The binder covered a largely hydrophobic patch of strands and loops, with a helix at one edge, on the S4 RNA-binding domain of tyrosine--tRNA ligase 1 from Vibrio parahaemolyticus serotype O3:K6.

Target: QDLVELLIESGLASSKRVAREHISNNAISVNGEKVSADNPSLSFPLFDQYWLLQRGKKHFCLVKRA

Starting design, an 84-residue minibinder: GPGEKVFGPDPDFVNEIFKLLDDVTHGAPDKALKHAEKAEKILKKLKKKKKLKEEEEEELEALLAALKNSVQKILISYDAALKQ

The binder's short strand paired with the backbone of target L62 and K64. Its helix 1 lay across target L52 and F60, and helix 3 against target F47 and Y50. All structures and binding outcomes here were computed, and none was measured. Each variant was made from, and compared with, the best design so far, called the working design. Mutations always refer to the binder.

## Variant 1

Carrying V14I, F18G and E59Q, the binder was predicted to bind much less readily. The complex could not be modelled reliably. Binder V14 had touched target L52 and F60, F18 had spanned those and target N31, G32 and Q54, and E59 had formed a salt bridge with target K64. Losing both the ring and the charge was plausibly costly.

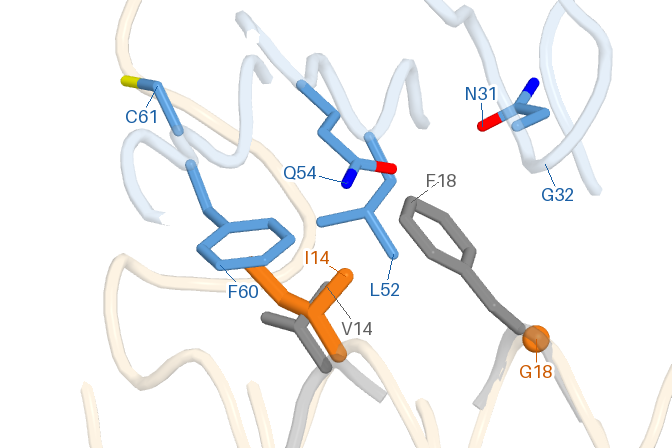
F18G and V14I overlaid on the earlier pose near target L52, Q54 and F60, with old side chains gray, new ones orange and target residues blue. Throughout, dashed lines are the polar contacts of just the one model drawn; the description keeps to bonds found in a majority of the models.

## Variant 2

With E59Q and A66L present, the predicted hold loosened sharply, leaving no dependable pose. Glutamine might preserve the hydrogen bond from binder E59 to target Y50, but cannot form its salt bridge. Leucine may also have crowded target F47, where binder A66 had fitted.

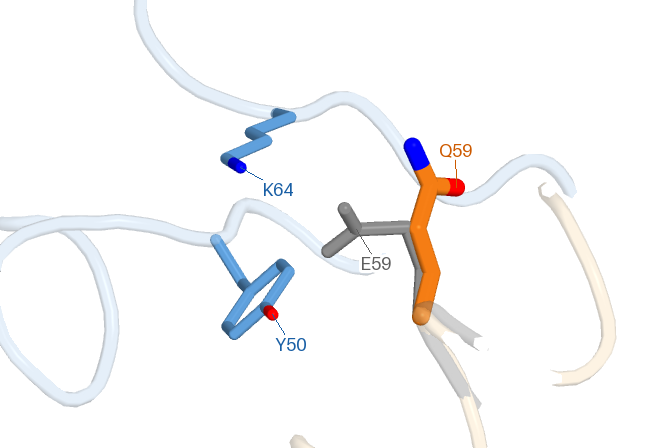
E59Q overlaid on the earlier pose beside target Y50 and K64.

## Variant 3

When P9D, F18L, L21F and E59S were introduced, the modelled complex was far weaker and its arrangement uncertain. Aspartate put a charge where binder P9 had met target C61 and L62, and phenylalanine added bulk where L21 had met target N31 and L46. The F18 ring and E59 charge went too, so no single cause stood out.

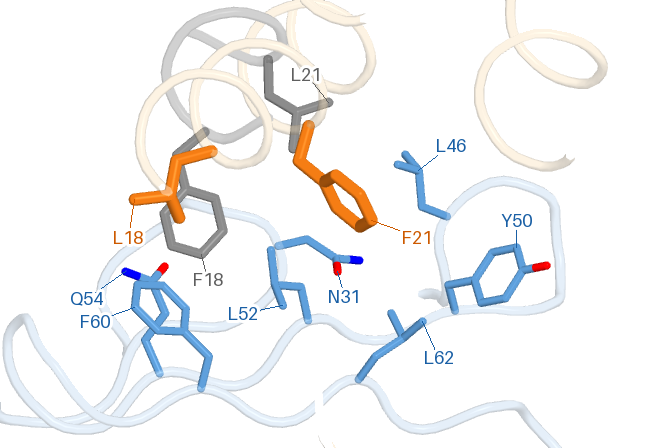
F18L and L21F among target N31, L46, L52 and F60.

## Variant 4

G3L, V14I, I17W and L63W together were strongly unfavorable for predicted binding. No credible placement emerged. Binder G3 had made a backbone hydrogen bond to target E9, I17 had rested on target L52, and L63 on target F47, Y50 and L62. Every mutation added volume, perhaps more than these sites could take.

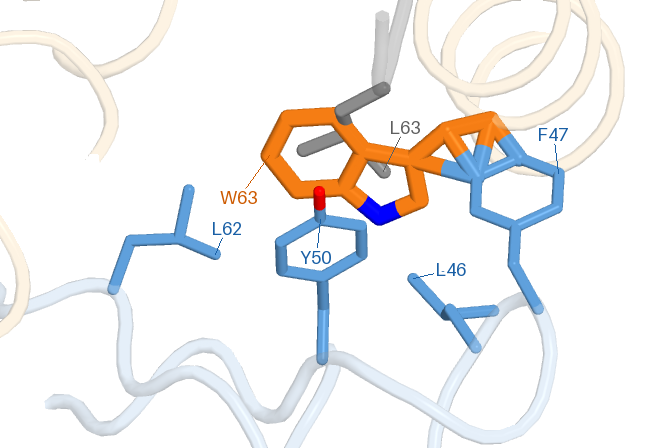
L63W beside target L46, F47, Y50 and L62.

## Variant 5

The P2V and F7T variant showed a large loss of predicted affinity, with no trustworthy pose. Binder P2 had touched target L6 and hydrogen-bonded to the backbone of target A66, while F7 had both paired with and leaned on target L62. Threonine can still pair as a strand, but offers much less nonpolar surface.

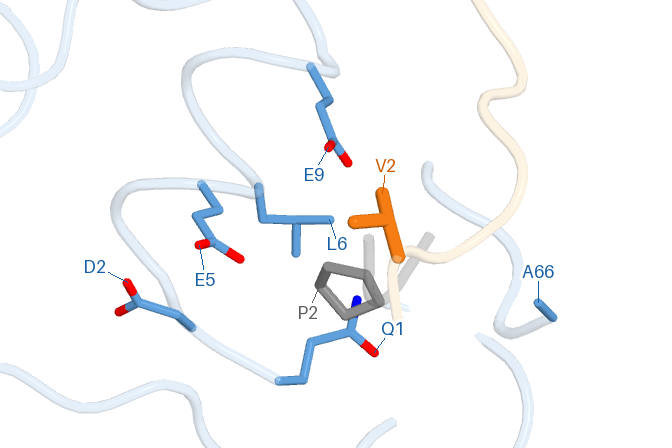
P2V near target L6, E9 and A66.

## Variant 6

Given V6F and P11Q, the binder was predicted to bind much more readily, and this became the working design. Binder V6 had reached only target S10, whereas phenylalanine also covered target E9, C61 and V63. Binder Q11 kept the proline's contact with target F60. Elsewhere, binder P2 picked up target W51, F18 lost target N31, and K5 came against the like-charged target K64. The ring bridging the target's helix and strand was the likeliest source of the gain, though it was not tested alone.

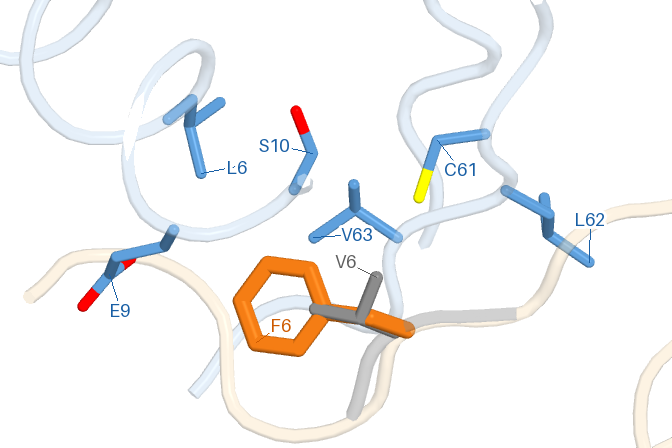
V6F among target E9, S10, C61 and V63.

## Variant 7

With F7Y, V14I, L21T and A62I in place, the predicted grip slackened greatly. The binder's position was unresolved. Threonine shortened the side chain that had reached target N31 and L46, while isoleucine enlarged both binder V14, against target L52 and F60, and A62, which had only grazed target Y50. The effect of the tyrosine could not be separated from these.

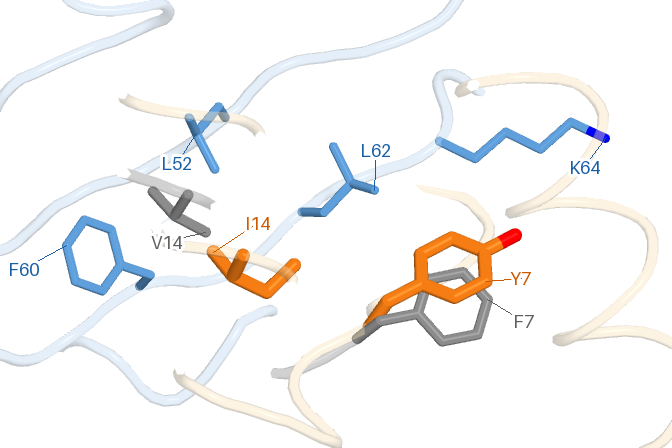
F7Y and V14I near target L52, F60, L62 and K64.

## Variant 8

Introducing P2A, F6V and L63M made the computed complex far weaker, without a convincing pose. Returning to valine removed the ring lying over target C61 and V63, which fitted the idea that it mattered. However, binder P2 had also been touching target D2, L6 and W51, and L63 target F47 and Y50.

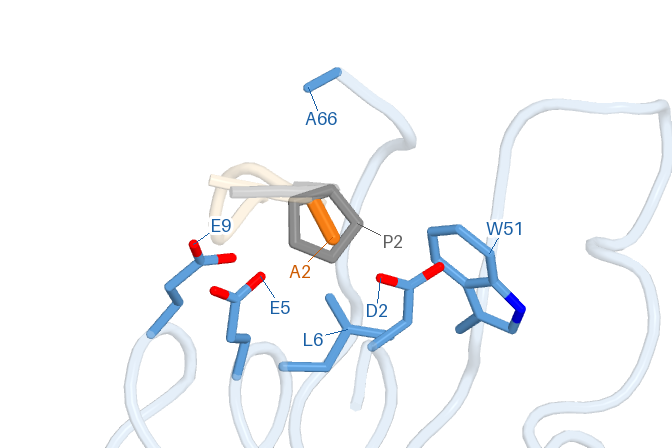
P2A near target D2, L6, W51 and A66.

## Variant 9

F7Y with V14A was highly unfavorable for predicted binding in this background. The interface could not be assigned with confidence. Tyrosine added a hydroxyl to the ring beside target L62, and alanine trimmed the side chain against target L52 and F60. The old contacts did not settle which mattered.

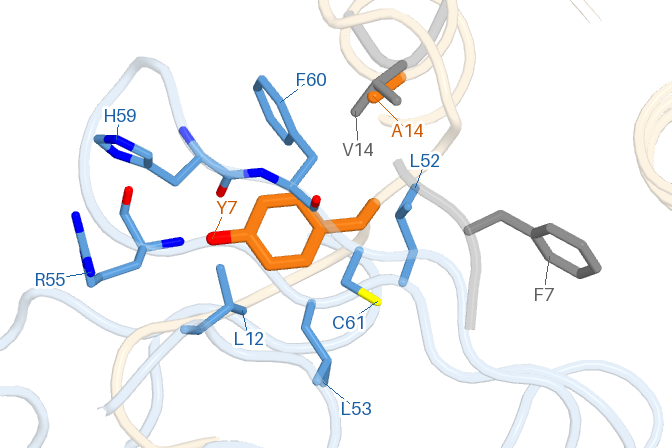
F7Y and V14A overlaid on the earlier pose near target L52, F60 and C61.

## Variant 10

For F7L, E59R, L60V and S70Q, predicted affinity fell steeply and no reliable complex formed in the model. Arginine turned the salt bridge with target K64 into a probable repulsion, and leucine replaced the ring on target L62. Binder L60 and S70 had only brushed target L62 and F47, respectively.

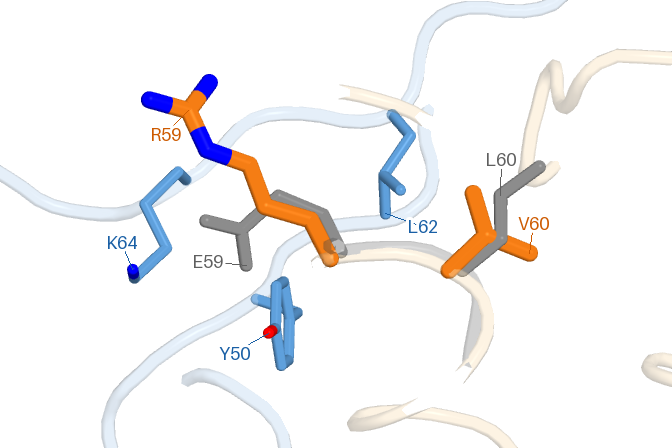
E59R and L60V overlaid on the earlier pose beside target Y50, L62 and K64.

## Variant 11

Bearing P2A and E59A, the binder was expected to bind far less readily. Its pose was again doubtful. Alanine could reproduce neither the polar bonds from binder E59 to target Y50 and K64 nor the proline's fit against target L6 and W51. Either loss might have been responsible.

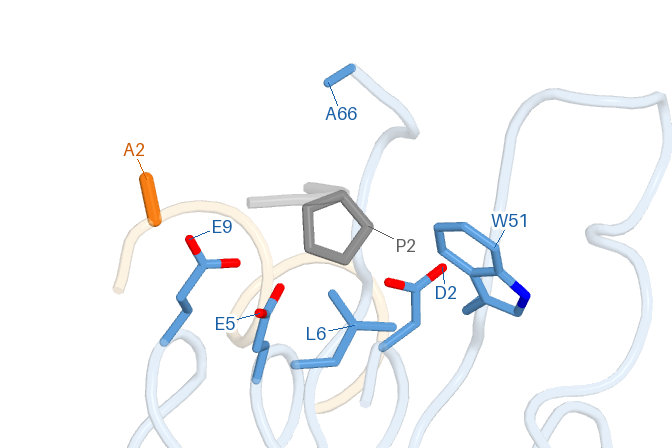
P2A overlaid on the earlier pose near target D2, L6 and W51.

## Variant 12

With E4P, P9A and L63F present, the predicted hold tightened, and all three were carried forward. Binder L63 had touched target F47 and Y50. Phenylalanine gave up F47 but settled among target L46, Y50, L52 and L62, apparently filling that hydrophobic hollow better.

The other mutations shed contacts. Binder P4 lacked the backbone hydrogen bond that E4 had made to target K64, and A9 merely skimmed target F60, where proline had lain on target F60, C61 and L62. Binder F6 gained target L6, while P2 let go of target L6, W51 and A66, suggesting that these N-terminal contacts were dispensable here.

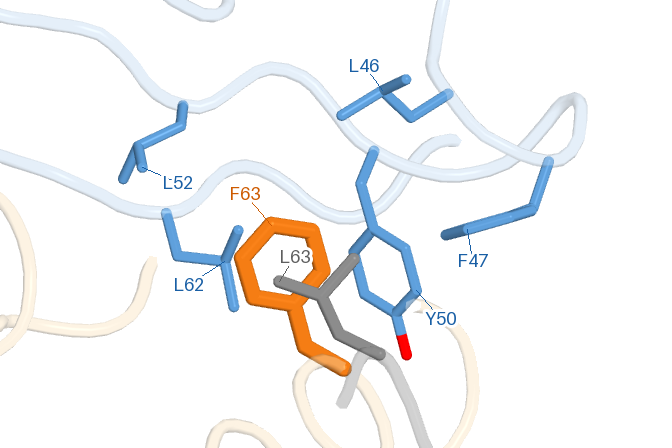
L63F among target L46, F47, Y50, L52 and L62.

## Variant 13

When A9S and F63V were introduced, the modelled complex was much weaker. Valine retained target Y50 and L62 but fell short of target L46 and L52, and serine made no lasting contact. Binder V14 also lost target L52 and E59 its packing on target Y50, although F18 gained target F60. Since A9 had touched so little, an underfilled hollow at binder position 63 seemed the better explanation.

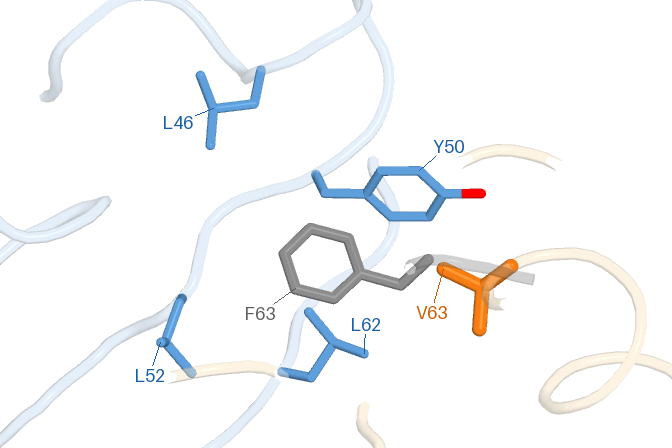
F63V beside target L46, Y50, L52 and L62.

## Variant 14

The combination F6Y, A9E and L67N was very unfavorable for predicted binding, and gave no firm pose. Each put a polar group near nonpolar surface: a hydroxyl by target L6 and V63, a carboxylate by target F60, and an amide where binder L67 had covered target F47. The cost of shielding these groups from water may have added up.

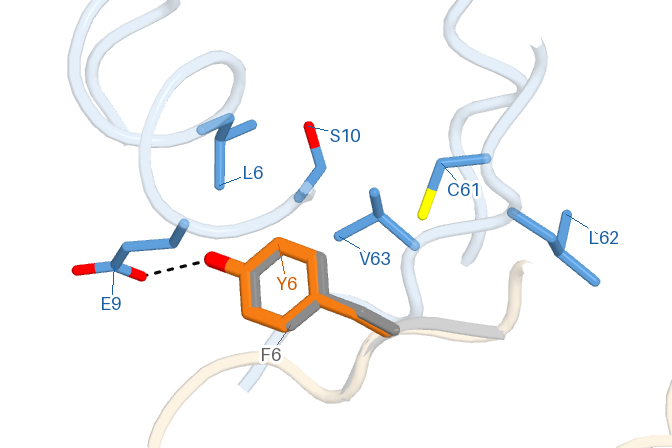
F6Y among target L6, E9, S10, C61 and V63.

## Variant 15

The F7Y, G8P, Q11V and V14A variant gained predicted affinity and became the working design. Binder Y7 kept its backbone pairing with target L62 but no longer packed against it, and P8 lightly touched target F60 and C61, where glycine had made no steady contact. Binder V11 stayed on target K58 and F60, giving up glutamine's hydrogen bond to the backbone of target K57. Binder A14 kept target F60, but both it and F63 lost target L52.

Binder A9 now formed a backbone hydrogen bond with target F60, and both A9 and F18 packed against that residue. Proline at position 9 could not have donated such a bond. F7Y and V14A had fared badly in variant 9, so their effect evidently depended on their neighbours, perhaps on a reshaped turn before helix 1.

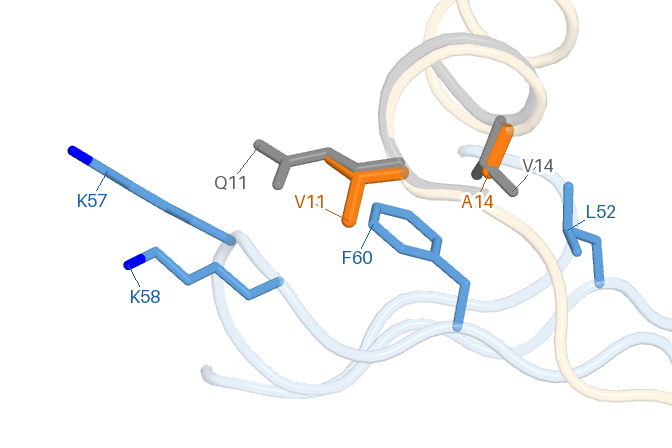
Q11V and V14A near target L52, K57, K58 and F60.

## Variant 16

With D22K, E56D and S70A, the binder was predicted to bind about as before, and the mutations were not kept. Binder positions 22 and 56 had no persistent target contact either way. Alanine sat on target F47 as serine had, suggesting that the hydroxyl added little.

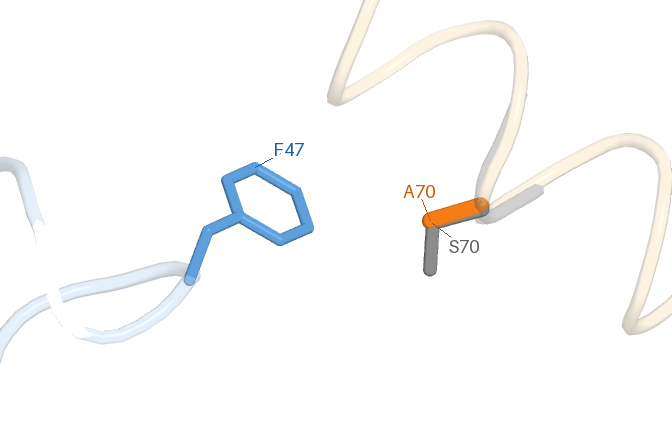
S70A beside target F47.

## Variant 17

Once N15D, I17L, F18W and L67I were present, the predicted hold loosened markedly. Binder L17 and I67 preserved the contacts with target L52 and F47, respectively, while D15 lost a faint one with target F60. Tryptophan kept target G32 and Q54 and gained a hydrogen bond to Q54, but abandoned target N31, L52 and F60. That bond was probably a poor exchange for the hydrophobic packing.

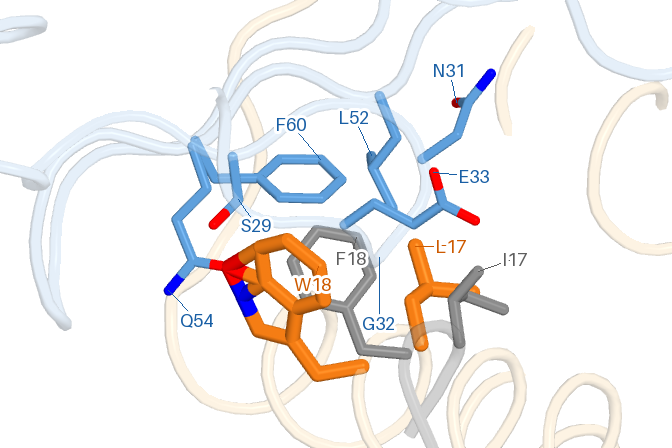
F18W and I17L near target N31, G32, L52, Q54 and F60.

## Variant 18

Adding P4Q, I17R and A66G left the computed complex far weaker, with no believable pose. Binder P4 had made only glancing contacts. More likely culprits were arginine, which brought a charge to target L52, and glycine, which removed the methyl against target F47 and tends to destabilize helices.

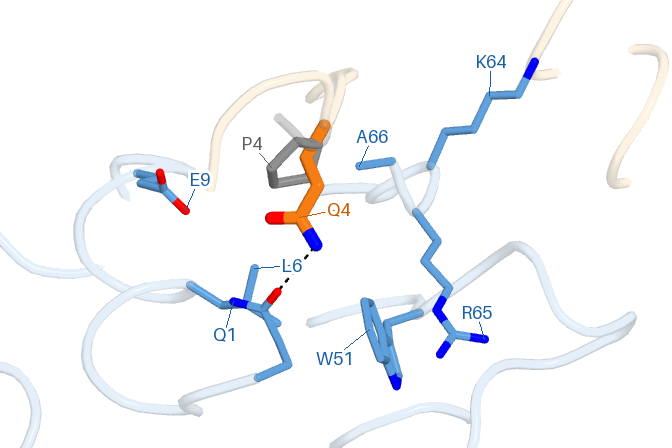
P4Q near target L6, E9, K64 and A66.

## Variant 19

E59Y with L67M was strongly unfavorable for predicted binding. Methionine still covered target F47. Tyrosine touched target K64 but lost the salt bridge and all contact with target Y50. Nearby, binder L60 slipped off target L62 and F63 off target L46, so the glutamate may have been helping to seat helix 3.

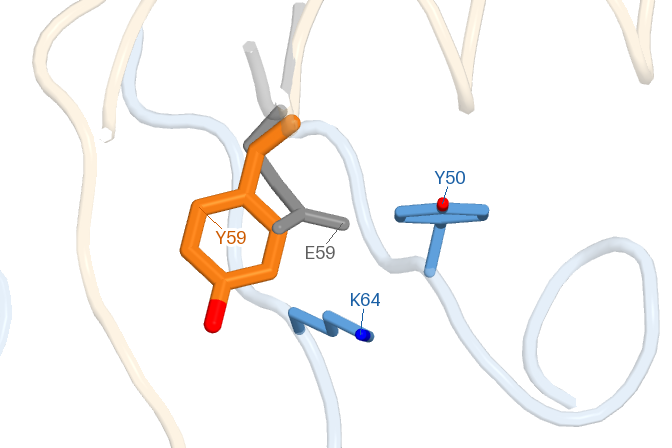
E59Y beside target Y50 and K64.

## The resulting design

Variant 15 was the best overall, with a confidently modelled interface and predicted binding far better than at the start. It differed from the starting design by E4P, V6F, F7Y, G8P, P9A, P11V, V14A and L63F.

Final design: GPGPKFYPADVDFANEIFKLLDDVTHGAPDKALKHAEKAEKILKKLKKKKKLKEEEEEELEAFLAALKNSVQKILISYDAALKQ

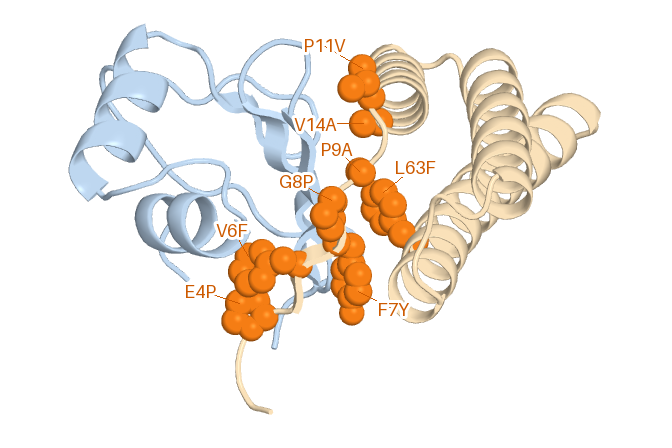
The whole final complex, with the target pale blue, the binder pale orange and side chains that differ from the start as orange spheres.

## What this target wants

The predictions favored a strand and turn in which binder residues 5, 7 and 9 paired with the backbone of target K64, L62 and F60. Around these they favored phenylalanine at binder position 6, between the target's helix and V63; at 18, across target L52 and F60; and at 63, among target L46, Y50 and L62. Glutamate suited position 59, facing target Y50 and K64. Every variant replacing it did much worse, although each carried other mutations.

Compact nonpolar side chains completed the modelled interface: binder A9, V11 and A14 around target F60, I17 on target L52, L21 on target L46, and A66 and L67 on target F47. Binder positions 22, 56 and 70 tolerated the changes tried.

The predictions argued against charges beside the hydrophobic patch, shrinking the three phenylalanines, tryptophan at binder position 18 or 63, and isoleucine at 14. These warnings all came from combined mutations, and a pair that was disfavored in one background could be part of a gain in another.